Student: The target is a DUF5340 domain-containing protein from Acaryochloridaceae: MGIVPLPSHVHYKVLLQILERQTLPSLNPMSGEYAQAQQVVVSLRKALAHQKNLEDQCHRLERRVEHRWFLNDAPTPEQPN

The starting nanobody, numbered sequentially along its chain, is: QVQLQESGGGLVQAGGSLRLSCAASGRTDSLNVMGWFRQAPGKEREFVAAVWWANGNTYNADSVKGRFTISRDNAKNTVSLQMNSLKPEDTAVYYCAASKNGSPRESAADYWGQGTQVTVSS

Co-folded model of the target and the binder:
Amino acid sequence: MGIVPLPSHVHYKVLLQILERQTLPSLNPMSGEYAQAQQVVVSLRKALAHQKNLEDQCHRLERRVEHRWFLNDAPTPEQPN
Amino acid sequence: QVQLQESGGGLVQAGGSLRLSCAASGRTDSLNVMGWFRQAPGKEREFVAAVWWANGNTYNADSVKGRFTISRDNAKNTVSLQMNSLKPEDTAVYYCAASKNGSPRESAADYWGQGTQVTVSS
Repeated sequence: MGIVPLPSHVHYKVLLQILERQTLPSLNPMSGEYAQAQQVVVSLRKALAHQKNLEDQCHRLERRVEHRWFLNDAPTPEQPN
Repeated sequence: QVQLQESGGGLVQAGGSLRLSCAASGRTDSLNVMGWFRQAPGKEREFVAAVWWANGNTYNADSVKGRFTISRDNAKNTVSLQMNSLKPEDTAVYYCAASKNGSPRESAADYWGQGTQVTVSS
């Protein structure tokens, strides 16, 4: 009955937006750098698709997915005051 | 492997329009960019336009900018080239091409169609 933690879909979207709105416009479309940046976009979109497939598998197995925005930080050792 | 098949070529009057289509079949999930090249008699094959699979970005050669529009159809496996305001110098065999590595350059193309003739008469 455990929870399956996964990154939020928003994390993927933010990375893609940076690549598409900032990285790609800064490069010549005929350049090798542009081609490589498009490969990063492809890889992130594929990763998100794989995560959605995993979420579907978890749903079919009646396991709850929980989307995480942040990693849990190590607890700060206590406060003196 | 990937097979590419062009369609839509033909004879058209100057100032007219044509729409080319390129259907991709086979193992198409590895493709990153698709586009069009053309070759006029006695000339080297030249880049026309490209569309990137991941995000729909497009790029057109200067010679066709504003007249040709490349797009990816809803079927995802078809790329179209809308050619408006055609000129006699657009007469050529048009080839569809695709690359796995995201480069639109001719030397980076992994797959080619057989070509479709476009003839623009004055």

Tutor: Every structure and binding outcome here comes from computation, and nothing has been measured.

Student: Is the W52G variant, changed in the nanobody's CDR2, predicted to be a stronger binder?

Tutor: No, weaker. Glycine removes a large aromatic side chain and makes the backbone more flexible. Neither design is placed reliably on the target, so contacts can't explain the drop. The starting sequence remains our template, the best design so far.

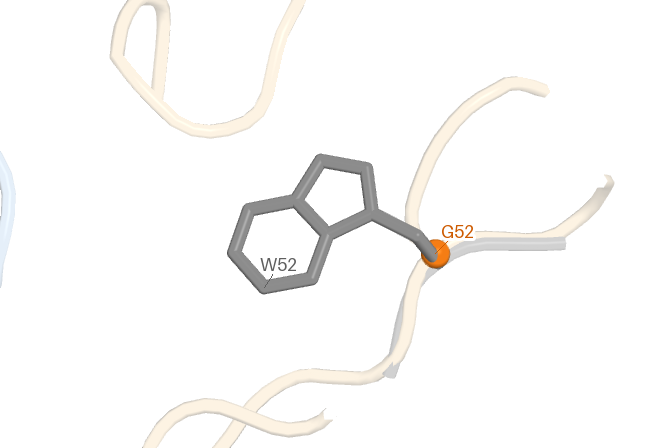
W52G, with the old binder laid onto the new pose: old side chains are gray, new ones orange and target residues blue, though none is near enough to draw here. The close-ups each come from a single predicted structure, whose polar contacts are dashed; the description keeps to bonds found in a majority of the models.

Student: How is predicted binding affected by Y59W in CDR2 together with K100T in CDR3?

Tutor: Negatively. One substitution enlarges an aromatic ring and the other removes a positive charge. The pose remains uncertain, and neither can be blamed separately, so both are dropped.

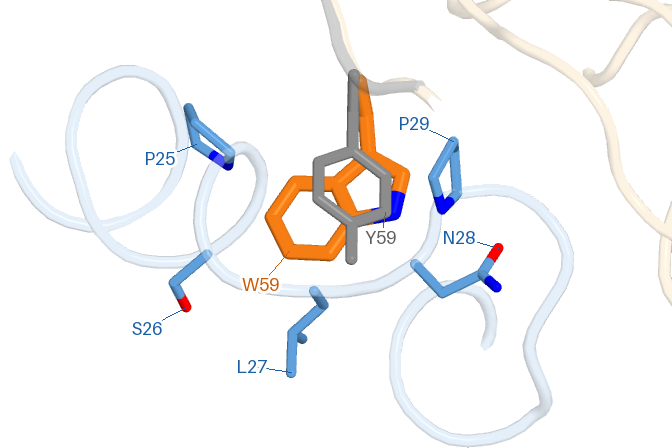
Y59W near target residues P25 to P29, with the old binder laid onto the new pose.

Student: Explain how N57Y in CDR2 changes binding.

Tutor: It erodes predicted binding. A small amide becomes a bulky ring, but with no trustworthy pose before or after, the cause is unclear. The template keeps N57.

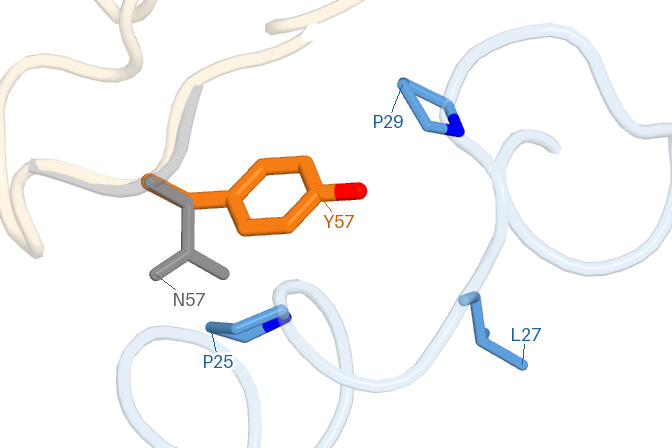
N57Y near target P25, L27 and P29, with the old binder laid onto the new pose.

Student: Would you tell me whether N32V, in CDR1, is expected to bind more tightly or more loosely than the template?

Tutor: More tightly, and a credible pose now emerges. V32 just grazes Q38, Q39 and V42 on a target helix. A small nonpolar side chain may suit the neighborhood of V42 better than an amide, though such light contact hardly explains the whole gain. This variant becomes the template.

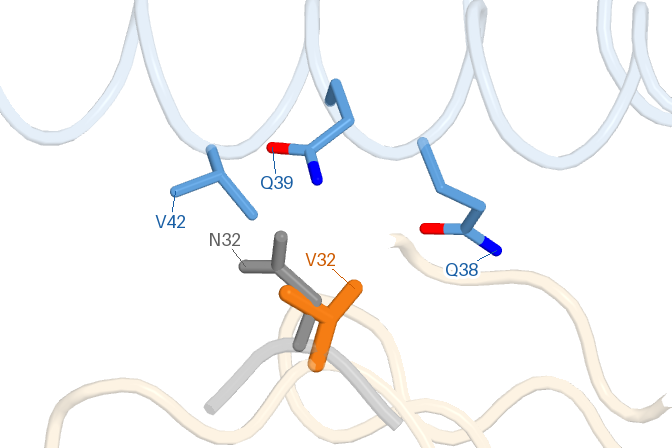
N32V beside target Q38, Q39 and V42.

Student: Is the variant with Y59E and the CDR3 substitution N101D a stronger binder in the models?

Tutor: No, far weaker. In the template, Y59 lies against the target's loop residues P29 and M30, and N101 makes a backbone hydrogen bond to target Q39. With both substitutions, the pose becomes unreliable. Glutamate seems a poor replacement for a ring on that nonpolar patch, but the aspartate could also be responsible. Neither is kept.

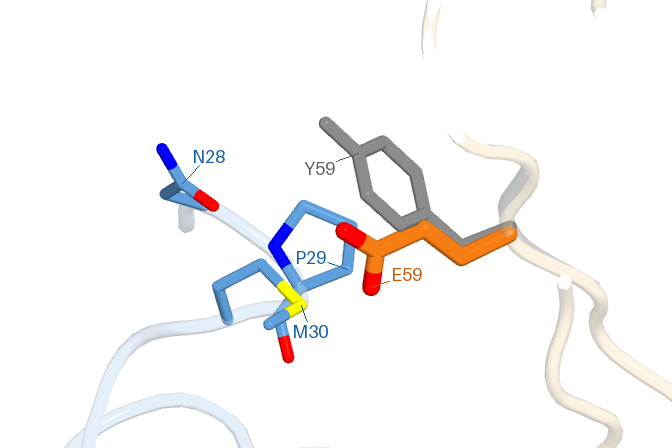
Y59E near target N28, P29 and M30, with the variant laid onto the earlier design's pose.

Student: How is binding affected by A54V in CDR2?

Tutor: It isn't, really, in the predictions. A54 has a backbone hydrogen bond to target R45, whereas valine nestles against V41, V42 and R45. Meanwhile, the binder's N55 loses its packing against target E20. The gains and losses may cancel, and the template stays as it is.

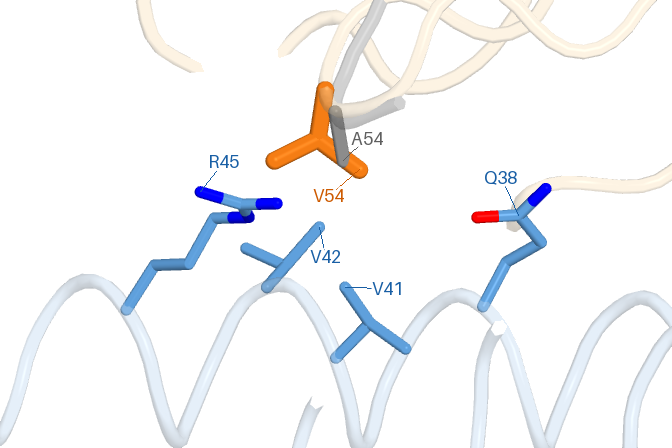
A54V among target Q38, V41, V42 and R45.

Student: Briefly, how does W52R change binding?

Tutor: It erodes predicted binding severely. The template's W52 rests against target Y34 and Q38, and with arginine there is no longer a dependable pose. A broad, rigid ring probably covers that surface in a way a flexible, charged chain cannot. That also fits the earlier result with glycine, and W52 stays.

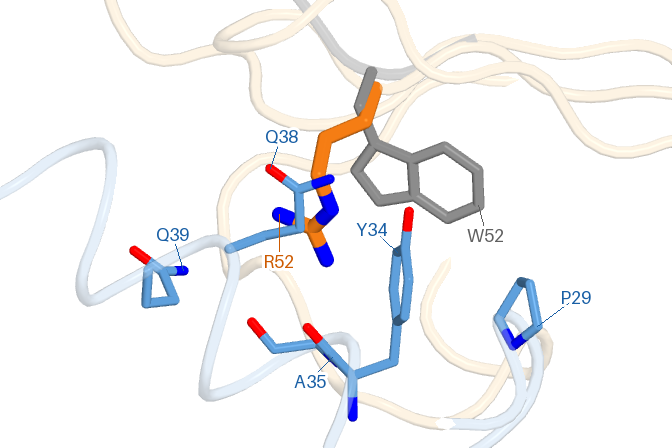
W52R near target P29, Y34, A35, Q38 and Q39, with the variant laid onto the earlier design's pose.

Student: Should N55L, in CDR2, bind more tightly or more loosely than the template?

Tutor: More tightly, by prediction. N55 sits against target E20 and hydrogen-bonds to Q38. Leucine gives up that bond, keeps the E20 contact and reaches V41, a natural partner for a hydrophobic side chain. Nearby, the binder's N57 gains a hydrogen bond to Q38, while A54 loses its backbone bond to R45. The likely benefit is extra nonpolar contact with Q38 still partnered. L55 joins the template.

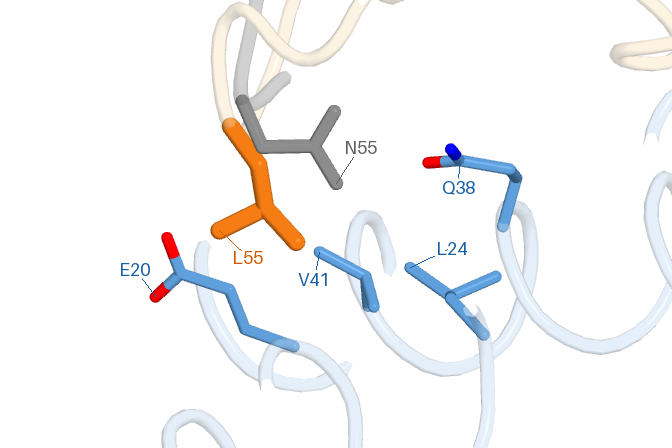
N55L among target E20, L24, Q38 and V41.

Student: Is the N57G variant computed to be a stronger binder?

Tutor: No, much weaker. The template's N57 hydrogen-bonds to both Y34 and Q38 of the target. Glycine has no side chain to offer them, and the model no longer settles on a pose. Those bonds may help hold CDR2 in position, so N57 is retained.

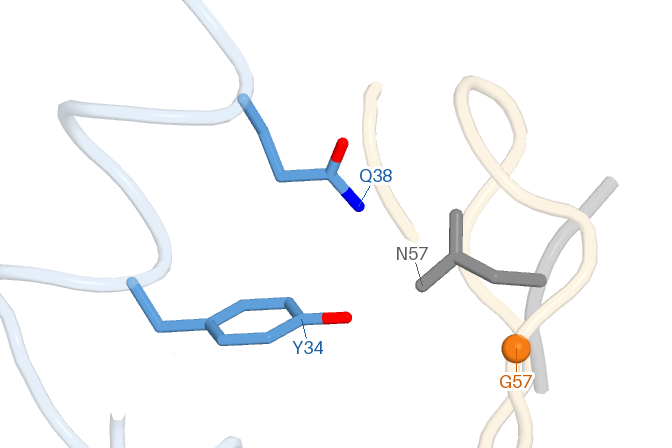
N57G beside target Y34 and Q38.

Student: How is predicted binding affected by A54V now that the template carries L55?

Tutor: Positively. Here alanine only brushes target V41, V42 and R45, and valine's extra methyl groups make firmer contact with all three. The backbone bond to R45 is already gone, and the neighbor is now leucine, so valine may add packing without its earlier cost. A substitution's value can depend on the residues around it. V54 is carried forward.

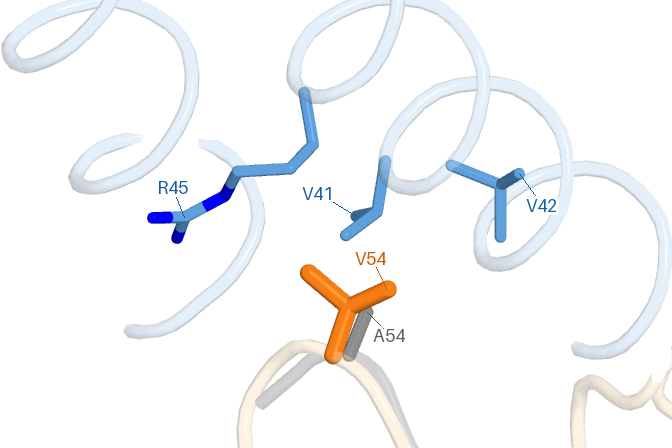
A54V against target V41, V42 and R45.

Student: Explain how N57M changes binding.

Tutor: It sharply erodes modelled binding. Methionine can't reproduce the amide's hydrogen bonds to target Y34 and Q38, and the pose becomes doubtful. Tyrosine, glycine and methionine have each fared worse than asparagine, which suggests this position needs a compact polar group. N57 stays.

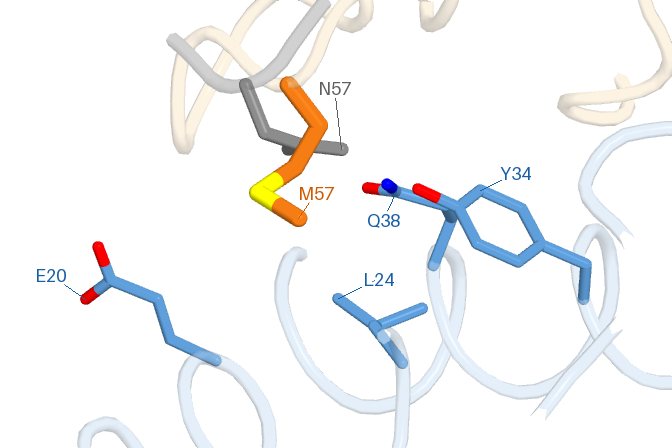
N57M among target E20, L24, Y34 and Q38.

Student: Would you say R105F, in CDR3, binds more tightly or more loosely than the template?

Tutor: Far more loosely, the prediction says. R105 both leans on target M30 and hydrogen-bonds to its backbone. Phenylalanine might seem a good match for methionine, but its ring can't donate that bond, which may be why no convincing pose remains. The template keeps arginine.

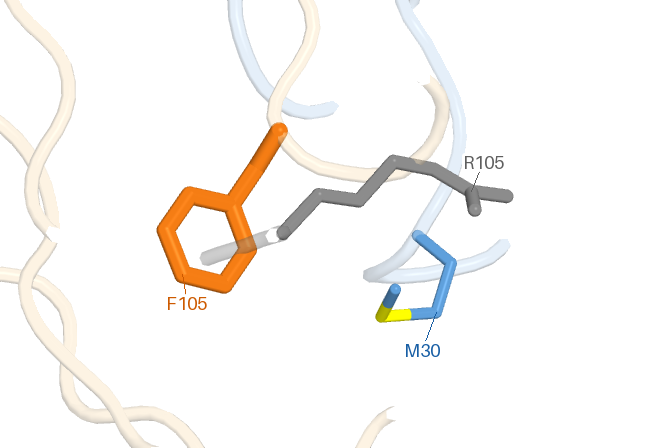
R105F beside target M30.

Student: Is the V32D variant expected to be a stronger binder?

Tutor: No, far weaker. In the current template, V32 sits snugly against target V42, while the aspartate variant can't be placed with confidence. Covering a charged group with a nonpolar surface is costly. Since asparagine also does worse than valine, position 32 appears to prefer a hydrophobic side chain. V32 remains.

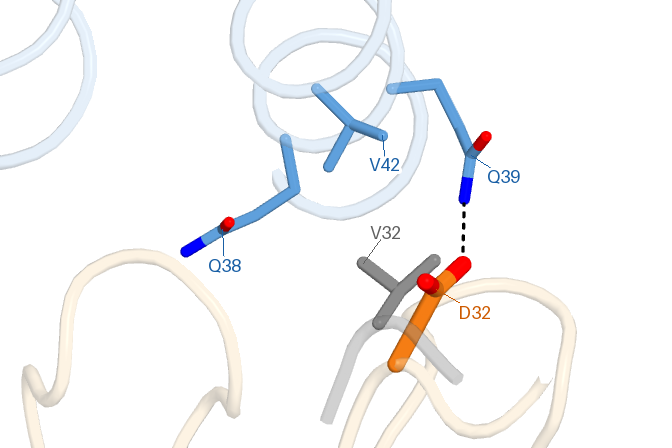
V32D near target Q38, Q39 and V42.

Student: How is predicted binding affected by V54L combined with R105L?

Tutor: Very negatively, and the pose is no longer reliable. The first leucine may crowd the spot where V54 meets target V41, V42 and R45. The second can't supply R105's hydrogen bond to the M30 backbone. That echoes R105F, but the pair doesn't reveal either substitution's share of the loss. Both are discarded.

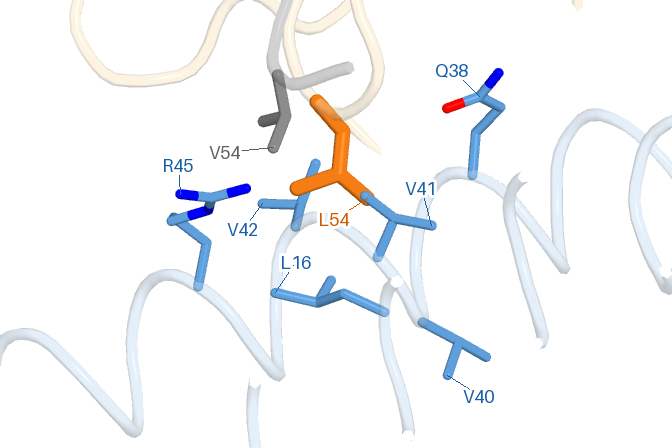
V54L near target L16, Q38, V40, V41, V42 and R45, with the variant laid onto the earlier design's pose.

Student: How does V54W change binding?

Tutor: It greatly erodes computed binding. Tryptophan still contacts target V42 and R45, but loses valine's contact with V41. The ring is probably too large to settle against the helix. With alanine seemingly too small on this template, valine looks the best fit of the three, and it stays.

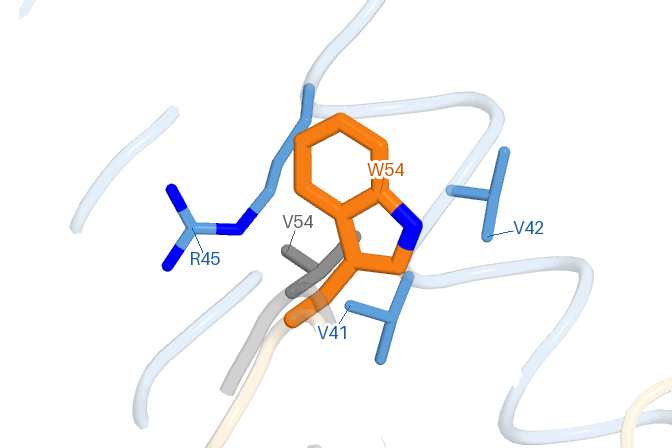
V54W beside target V41, V42 and R45.

Student: Is the variant with M34S in the binder's CDR1 and N101S in CDR3 predicted to bind more tightly or more loosely?

Tutor: More tightly. The binder's residue 34 has no consistent target contact as either methionine or serine, and S101 keeps the backbone hydrogen bond that N101 makes to target Q39. What is new is that framework residue F47 comes to rest against target M30. The smaller side chains may let the nanobody seat itself differently, but neither can take the credit alone. Both enter the template.

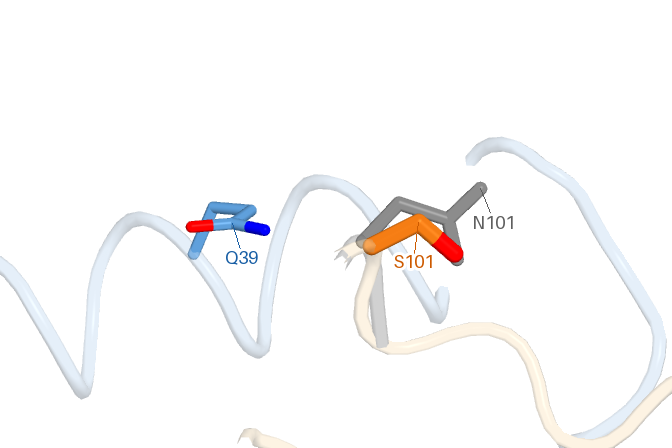
N101S beside target Q39.

Student: Is the A109V variant, changed in CDR3, a stronger binder?

Tutor: No, it is predicted to bind about as well. Neither alanine nor valine makes lasting contact with the target here, so the added nonpolar surface seems to have nothing to meet. The template keeps A109.

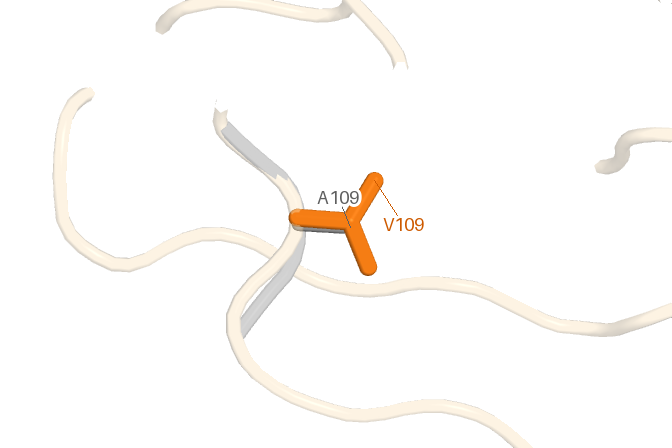
A109V, with no target residue near enough to draw.

Student: Which design is best overall?

Tutor: The one carrying N32V, M34S, A54V, N55L and N101S. It is predicted to bind far better than the start, although its modelled interface is only moderately confident.

Its sequence is: QVQLQESGGGLVQAGGSLRLSCAASGRTDSLVVSGWFRQAPGKEREFVAAVWWVLGNTYNADSVKGRFTISRDNAKNTVSLQMNSLKPEDTAVYYCAASKSGSPRESAADYWGQGTQVTVSS

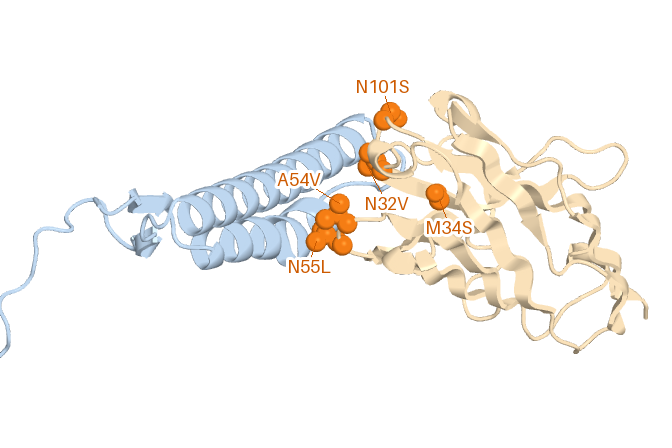
The whole final complex, with the target pale blue, the binder pale orange and the side chains that differ from the start as orange spheres.

Student: What does this target want from a binder?

Tutor: The predictions favor modestly sized hydrophobic side chains around the target's V41 and V42. The binder's V32 meets V42, V54 fits against V41, V42 and R45, and L55 spans V41 and E20. At the target's Y34 and Q38, they favor the aromatic face of W52 alongside the hydrogen-bonding amide of N57.

The target's P29 and M30 form another nonpolar patch, covered by the binder's Y59 and P104, with F47 also against M30. R105 adds both packing and a hydrogen bond to M30's backbone. The binder's K100 and S101 make backbone hydrogen bonds to target Q39, so loop shape may matter there as much as side-chain identity.

The predictions argue against putting a charge at binder positions 32 or 52, stripping the ring from 52, or placing something as bulky as tryptophan at 54. They also discourage trading the hydrogen-bonding N57 or R105 for nonpolar residues. Added hydrophobic surface is favored where it fits a nonpolar partner and leaves the target's polar groups paired.